The target is an MmcQ/YjbR family DNA-binding protein from Alphaproteobacteria.

Target sequence: MPSTPEEVRRLAGSLPEVTEGAHNGHPDFRILGRIFATLWVEEERLVLRLSHAQQVEWIEAEPNLFEAVDGAWGRRGWTSLTLWEADEDRLAAALLAAWREVAPAAYDQL

Starting binder sequence: VARNLSPEERARFARKVRMFERIYRYARENGELERFLRYARFWVKRHRKYRGVDGFLYILRIFERLSR

The two are predicted to dock like this:
Amino acid sequence: MPSTPEEVRRLAGSLPEVTEGAHNGHPDFRILGRIFATLWVEEERLVLRLSHAQQVEWIEAEPNLFEAVDGAWGRRGWTSLTLWEADEDRLAAALLAAWREVAPAAYDQL
Amino acid sequence: VARNLSPEERARFARKVRMFERIYRYARENGELERFLRYARFWVKRHRKYRGVDGFLYILRIFERLSR
Repeated sequence: MPSTPEEVRRLAGSLPEVTEGAHNGHPDFRILGRIFATLWVEEERLVLRLSHAQQVEWIEAEPNLFEAVDGAWGRRGWTSLTLWEADEDRLAAALLAAWREVAPAAYDQL
Repeated sequence: VARNLSPEERARFARKVRMFERIYRYARENGELERFLRYARFWVKRHRKYRGVDGFLYILRIFERLSR
């Protein structure tokens, strides 16, 4: 069953210290002010901050689901997820991984 | 304009076309074509540099049929 933008908002909002903001009219999700994901509703695409190792591993394993964002942002770990290709469990795991990648820096800033 | 794709670019685009087709079939079979049209509109915009490639023409015909 494909994921939806509504499921993204629900699942991201369930993570600790997460707030929803906007980036050029697109929802984004922040842990203590630091963005770990952005949601491109009309494209049905979720962009996630991953470690470089996870980005390489996930794209190799699931190339229909994940793709590096073009340019410098992709080289920094930002990775596109196609919602039509993700079930709820995979979506939840991907959101948690992005949250975990950003969380240490977010908590250190307190 | 994507006239001379590298082998890697061609393989990657072919995968994207197959993914689009799979999603289209799922959406058609499950009564979700209205939602799929939104995705397809942006897919076509994102991939317009491939408009000289046969796979893109095929996708464009699907999109045009849905858009009326």

None of these binders has been made or tested, so every structure and binding effect here is a prediction.

What does p.Arg35Phe do to the starting design, our first baseline? Arg35, in the binder's second helix, forms a salt bridge with the target's Glu44, hydrogen-bonds to the backbone of its Ser3 and lies against its Trp84. The predicted effect is strongly negative, and the mutation is dropped. The variant cannot be placed on the target with confidence, probably because phenylalanine offers neither the charge nor the hydrogen-bond donors that this polar spot calls for.

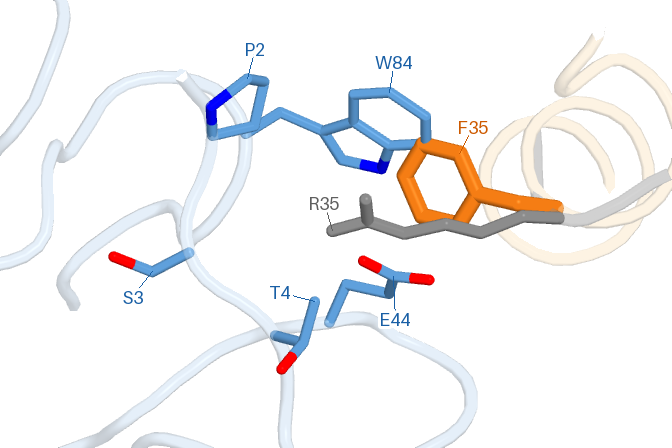
Position 35 in p.Arg35Phe, overlaid on the earlier pose near target Ser3, Glu44 and Trp84, with the old side chain gray, the new one orange and the target's residues blue. Here and below, any dashes link polar atoms that lie close in one sampled model; the text counts only contacts that most of the models share.

How does p.Ile23Asn + p.Phe42Leu fare? Ile23, in the binder's first helix, rests on target Trp84, while Phe42, in the second, covers target Glu42 and Glu43. Predicted binding is stronger, and the pair enters the baseline. Both new residues keep those contacts, and Asn23 adds a hydrogen bond to the Trp84 backbone. Target Glu67 trades binder Lys16 for Arg46 and His47, and binder Tyr39 reaches target Thr82. An amide that satisfies a backbone group is a plausible gain, but neither mutation can be credited separately.

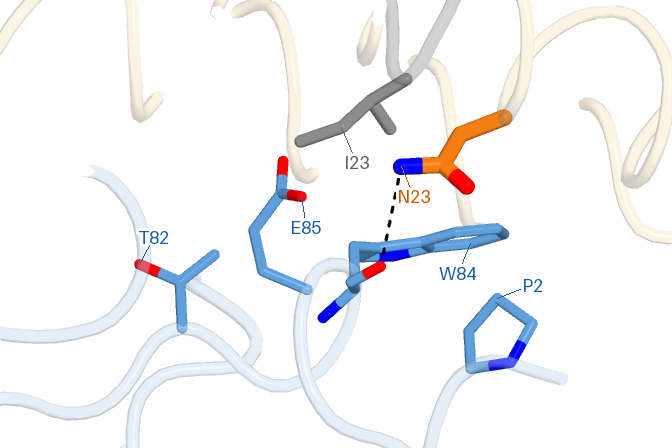
The p.Ile23Asn mutation beside target Thr82, Trp84 and Glu85.

What about reversing a charge with p.Glu21Arg? Binder Glu21 sits in the first helix and has no lasting contact with the target. The predicted effect is positive, so the mutation stays. Arg21 makes no steady contact either, and binder Met19 slips off target Asn64, so the contacts don't explain the gain. A more positive binder may simply suit this glutamate-rich surface.

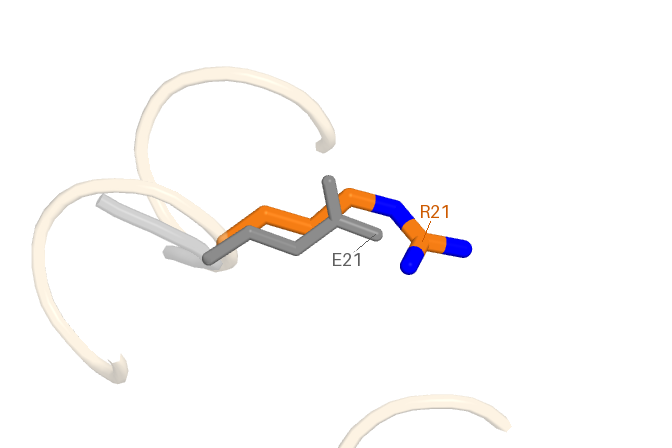
The p.Glu21Arg mutation, with no target residue near enough to draw.

Where does p.Leu42Ala + p.Val44Ile take the design? In the binder's second helix, Leu42 touches target Glu42 and Glu43, and Val44 stays clear of the interface. Predicted binding is essentially unchanged, and the baseline stands. Ala42 reaches only Glu43, and Ile44 remains out of contact. Binder Asn23 loses its hydrogen bond and Arg38 leaves target Glu42, while Met19 returns to target Asn64. Position 42 seems not to need much bulk, at least in this pairing.

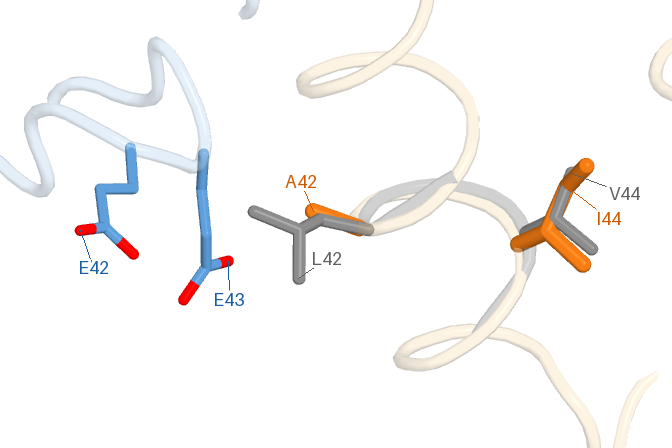
The p.Leu42Ala + p.Val44Ile mutations, shown with target Glu42 and Glu43.

What happens with p.Arg15Lys + p.Tyr39Trp? The binder's Arg15, in the first helix, only grazes target Pro63 and Asn64, whereas its Tyr39, in the second, lies across Glu44, Thr82 and Trp84. The predicted effect is neutral, and neither is kept. Trp39 holds Thr82 and Trp84 but not Glu44. The Lys15 backbone hydrogen-bonds to Asn64, and binder Lys16 swaps a salt bridge with target Glu85 for hydrogen bonds to Pro63 and Asn64. The binder's Asn23 also loses its hydrogen bond, so gains and losses may be cancelling.

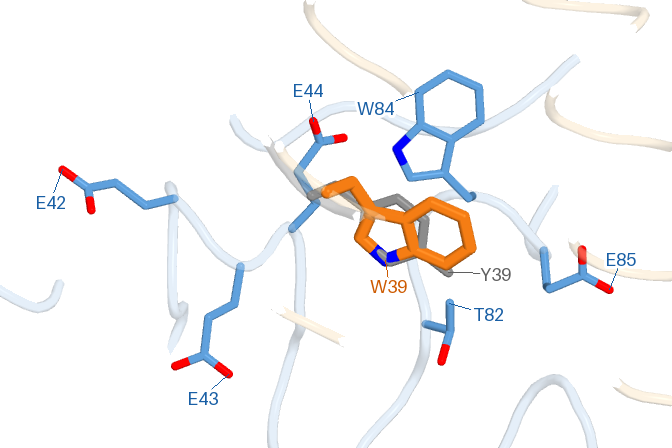
The p.Tyr39Trp mutation among target Glu44, Thr82 and Trp84.

How does the interface respond to p.Met19Ser? Met19, in the binder's first helix, leans against target Glu85. Predicted binding comes out stronger, and Ser19 joins the baseline. Its hydroxyl hydrogen-bonds to Glu85, likely a better match for a carboxylate than methionine's greasy chain. The smaller residue may also let the helix settle, since binder Arg15 now rests on target Pro63 and makes a backbone hydrogen bond to Asn64.

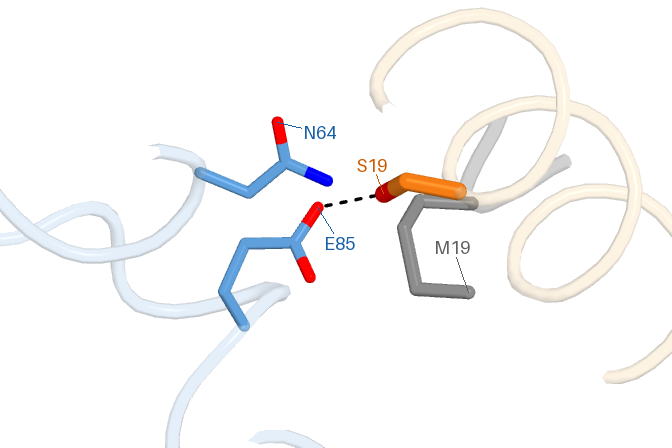
The p.Met19Ser mutation next to target Asn64 and Glu85.

What comes of p.Lys16His + p.Tyr39Ala? Binder Lys16, in the first helix, forms a salt bridge with target Glu85, and Tyr39 spans target Glu44, Thr82 and Trp84. Predicted binding weakens, so both are discarded. His16 merely touches Asn64, and Ala39 retains only Glu44. Binder Arg35 also loses its hydrogen bond to target Ser3 and its packing against Glu44 and Trp84. Either the lost charge or the missing ring could be responsible.

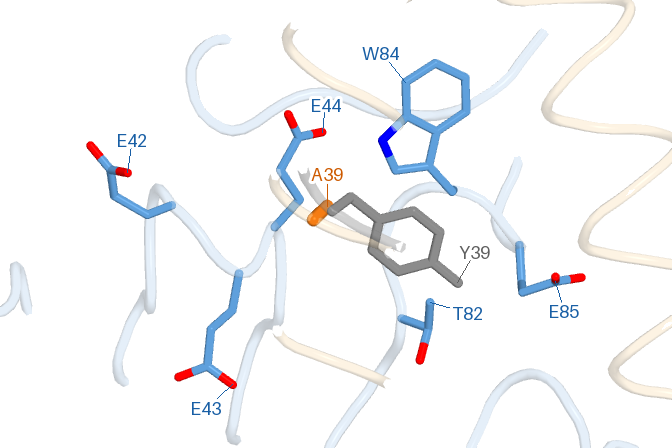
The p.Tyr39Ala mutation facing target Glu44, Thr82 and Trp84.

What does p.Glu32Phe change? Glu32, in the binder's second helix, just brushes target Trp84. Predicted binding stays about level, and the baseline keeps Glu32. Phe32 gets no more than a glancing contact with Trp84 itself, while binder Tyr39 loses touch with target Glu44. This position is probably too peripheral for a ring to stack on the tryptophan.

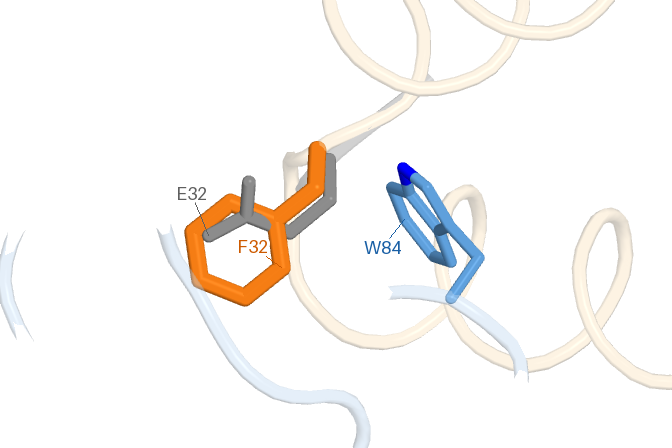
The p.Glu32Phe mutation near target Trp84.

And p.Phe36Leu, one turn along the same helix? Binder Phe36 sits against target Trp84. Here predicted binding is much weaker, and the mutation is rejected. Leu36 still touches Trp84, but Tyr26 and Ala27, on the binder's first helix, both lose it, and binder Arg46 shifts its packing from target Arg45 to Glu43. The flat ring at 36 seems to shape a pocket for the tryptophan between the helices, which a branched side chain cannot maintain.

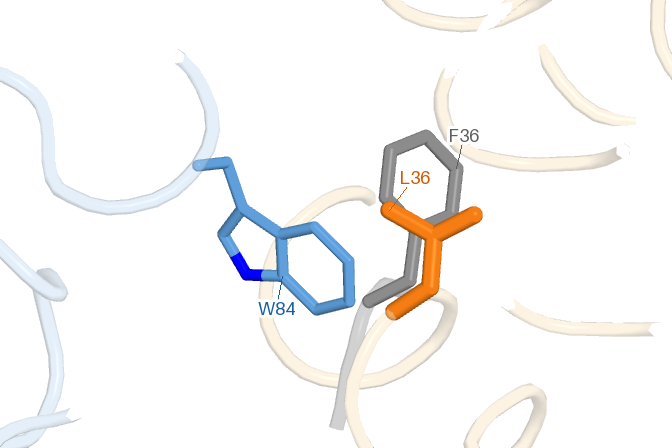
The p.Phe36Leu mutation alongside target Trp84.

What is the effect of p.Arg22Lys? Arg22, in the binder's first helix, makes a salt bridge with target Glu85. The predicted effect is negligible, and Arg22 remains. Lys22 holds no steady contact with the target, so this particular bridge appears dispensable. Perhaps that is because the positive charge is preserved and binder Lys16 and Ser19 already engage Glu85.

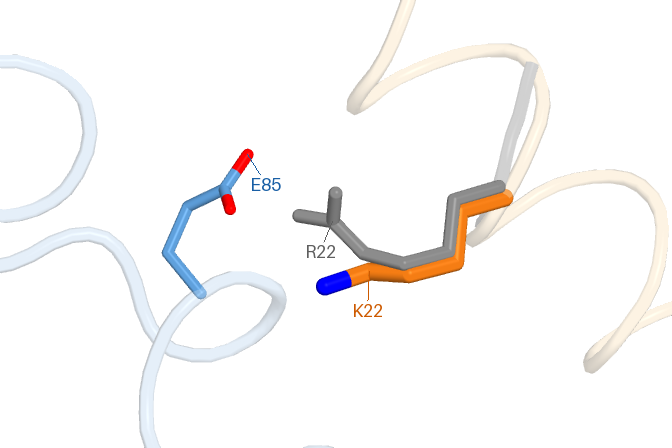
The p.Arg22Lys mutation with target Glu85.

How does p.Tyr26Met + p.Arg38His play out? Tyr26, in the binder's first helix, nestles against target Met1, Pro2 and Trp84, and Arg38, in the second, forms a salt bridge with target Glu42. The predicted effect is sharply negative, and neither mutation survives. No reliable binding pose emerges, so there are no new contacts to read. The pair removes an aromatic ring and a dependable positive charge together, and the damage cannot be divided between them.

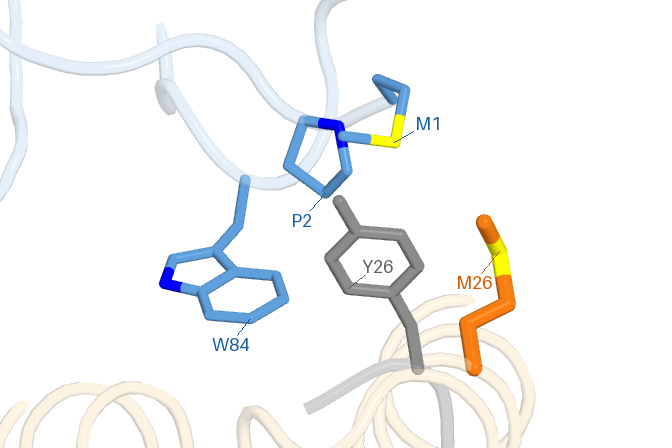
The p.Tyr26Met mutation, shown with target Met1, Pro2 and Trp84.

What if that position alone changes, with p.Tyr26Glu? The binder's tyrosine again starts out against target Met1, Pro2 and Trp84. Predicted binding is weaker, so Tyr26 stays. Glu26 manages only a faint contact with Pro2. A broad ring probably suits this nonpolar corner better than a carboxylate, which is costly to bury and brings negative charge to an already acidic site.

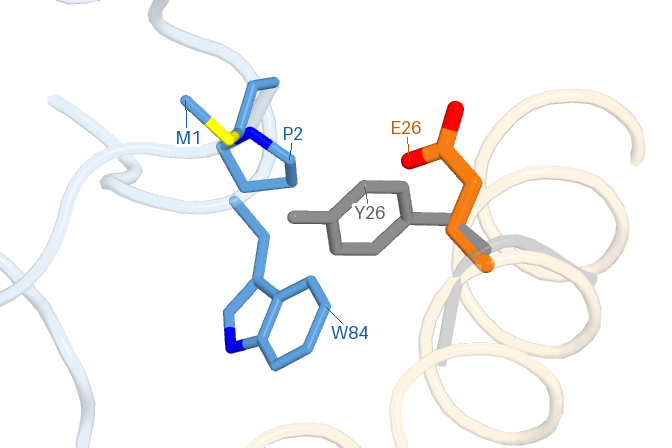
The p.Tyr26Glu mutation beside target Met1, Pro2 and Trp84.

What does p.Tyr24Phe + p.Ala40Val bring? Neither binder residue, Tyr24 in the first helix or Ala40 in the second, is in regular contact with the target. The pair has a positive predicted effect and is carried forward. Phe24 and Val40 also stay off the target, and binder Arg15 loses its packing against target Pro63, so the interface offers no explanation. Both mutations add hydrophobic character and might firm up the binder's own core, though their shares are unknown.

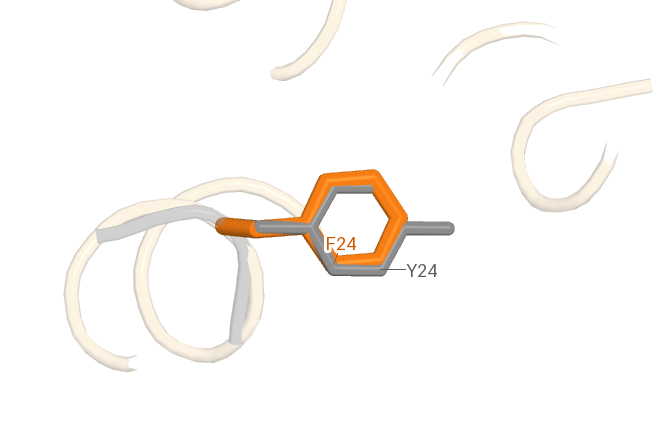
The p.Tyr24Phe mutation, with no target residue in drawing range.

How does the design take p.Tyr39Phe + p.Arg68Gln? Binder Tyr39 now lies against target Thr82 and Trp84, while Arg68, at the binder's C-terminus, has no stable partner on the target. The predicted effect is negative, and the baseline is unchanged. Phe39 keeps both contacts, Gln68 makes none, and binder Lys16 even gains a hydrogen bond to the backbone of target Asn64. The contacts don't account for the drop, which could reflect the missing hydroxyl or the lost positive charge.

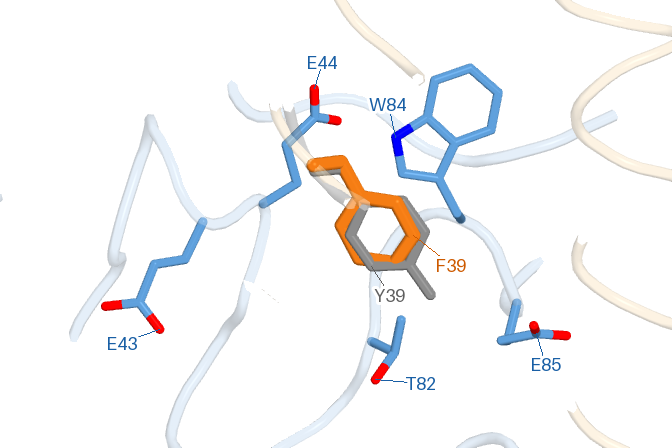
The p.Tyr39Phe mutation near target Glu44, Thr82 and Trp84.

What follows from p.Lys16Ser? Binder Lys16 reaches from the first helix to its salt bridge with target Glu85. Predicted binding is far weaker, and the lysine is retained. Ser16 hydrogen-bonds to target Asn64 and binder Arg12 meets target Pro63, but these evidently don't compensate. Since Lys16 gave up the same bridge in an earlier, neutral step, its value may lie in its length and charge more than in one fixed pairing.

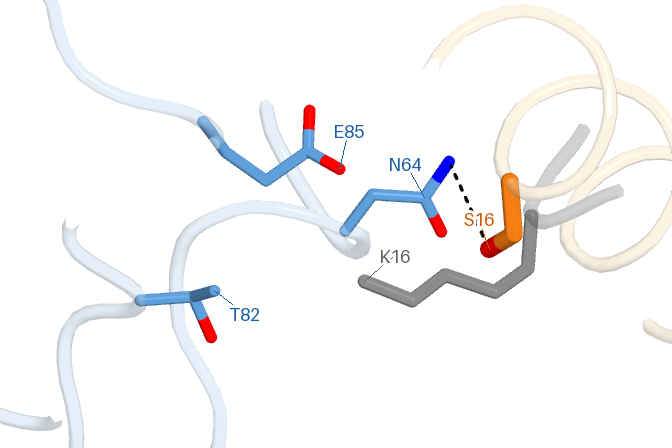
The p.Lys16Ser mutation with target Asn64, Thr82 and Glu85.

What about p.Asn23Tyr? Binder Asn23 touches target Trp84 and hydrogen-bonds to its backbone. The result is weaker predicted binding, so Asn23 stays. Tyr23 also makes that hydrogen bond and extends its contacts to target Pro2 and Glu85, but binder Tyr26 loses target Met1. The larger ring may crowd its neighbour, a reminder that touching more of the target need not mean fitting it better.

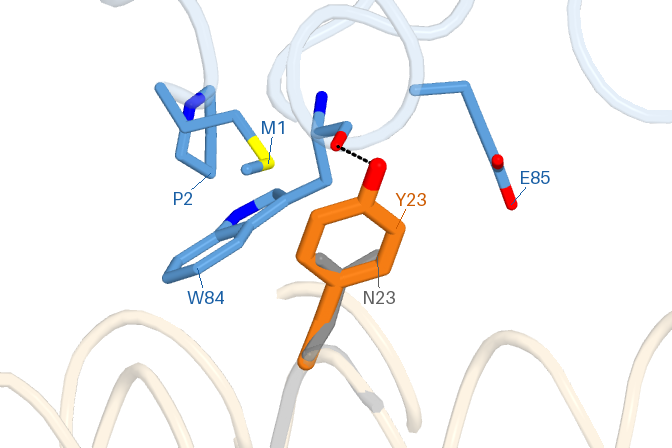
The p.Asn23Tyr mutation among target Met1, Pro2, Trp84 and Glu85.

How does p.Val1Gly + p.Phe36Tyr compare with the baseline? Val1, at the binder's N-terminus, is not engaged with the target, and Phe36 adjoins target Trp84. Predicted binding is much the same, and the pair is not adopted. Gly1 stays out of contact and Tyr36 keeps its place against Trp84. Unlike leucine, tyrosine preserves the aromatic ring, which fits the idea that the ring is what this pocket needs.

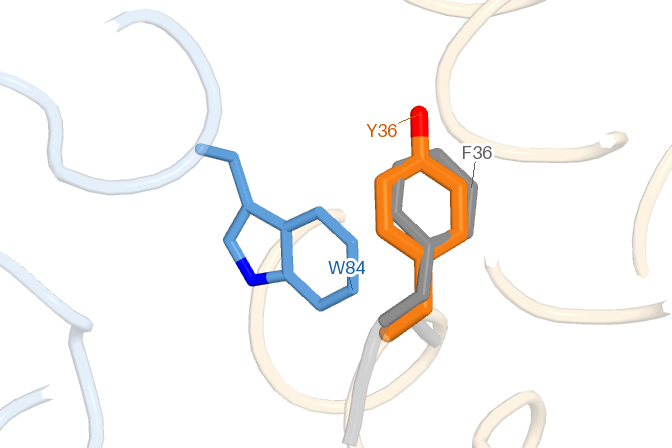
The p.Phe36Tyr mutation from p.Val1Gly + p.Phe36Tyr, beside target Trp84.

And what of p.Phe36Tyr + p.Leu57Glu? Binder Phe36 again begins against target Trp84, while Leu57 lies in the binder's third helix, off the interface. This combination has a negative predicted effect and is set aside. Tyr36 still contacts Trp84, and Glu57 finds no partner on the target. Because Tyr36 was tolerated in the previous step, suspicion falls on Glu57, which may disturb the binder's hydrophobic packing or add unwelcome negative charge.

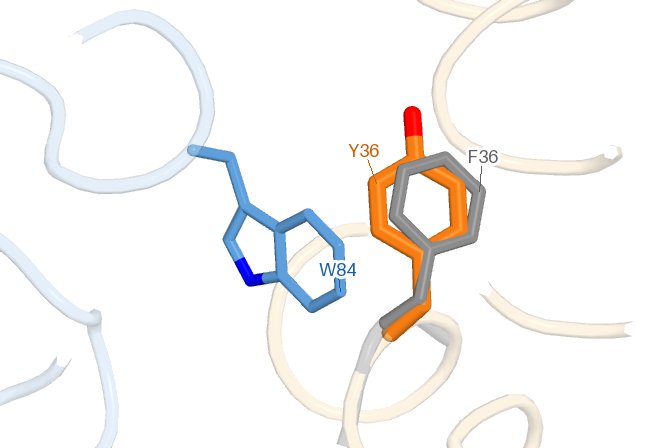
The p.Phe36Tyr mutation from p.Phe36Tyr + p.Leu57Glu, next to target Trp84.

The best design overall is therefore the last baseline, carrying p.Met19Ser + p.Glu21Arg + p.Ile23Asn + p.Tyr24Phe + p.Ala40Val + p.Phe42Leu. Its predicted binding is much stronger than the starting design's, and its interface is modelled with confidence.

Final binder sequence: VARNLSPEERARFARKVRSFRRNFRYARENGELERFLRYVRLWVKRHRKYRGVDGFLYILRIFERLSR

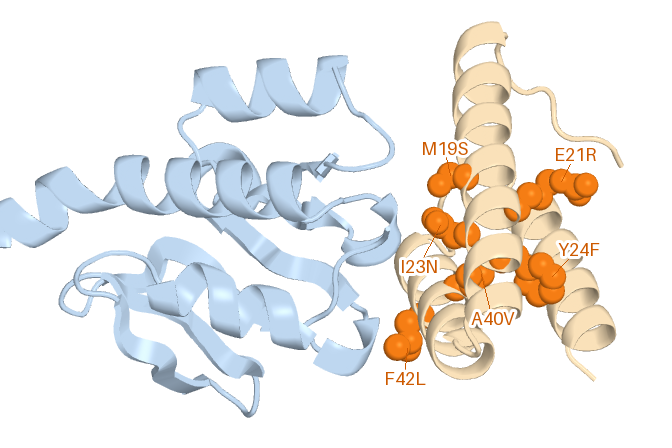
The whole final complex, with the target pale blue, the binder pale orange and the side chains that differ from the start as orange spheres.

So what does this target want? The predictions favor a binder that surrounds the target's Trp84, using positions 23, 26, 27, 35, 36 and 39. They favor an aromatic ring at 36, tyrosine at 26 to cover the target's Met1 and Pro2 as well, and compact, polar asparagine over tyrosine at 23. A large ring also seems to suit position 39, although it was only changed in pairs.

Around that centre, the predictions favor positive charges and hydrogen-bond donors facing the target's glutamates. Binder Arg35 pairs with Glu44, and Lys16 and the small Ser19 with Glu85. Binder Arg46 bridges Glu43 and Glu67, with His47 also bonding to Glu67, though neither was varied. Positions 22, 32 and 42 look more forgiving. Away from the interface, Arg21 is favored, as are Phe24 and Val40 together.

The changes predicted to be most worth avoiding are phenylalanine at 35, leucine at 36, serine at 16, and methionine at 26 combined with histidine at 38. The predictions also disfavor glutamate at 26, and probably at 57.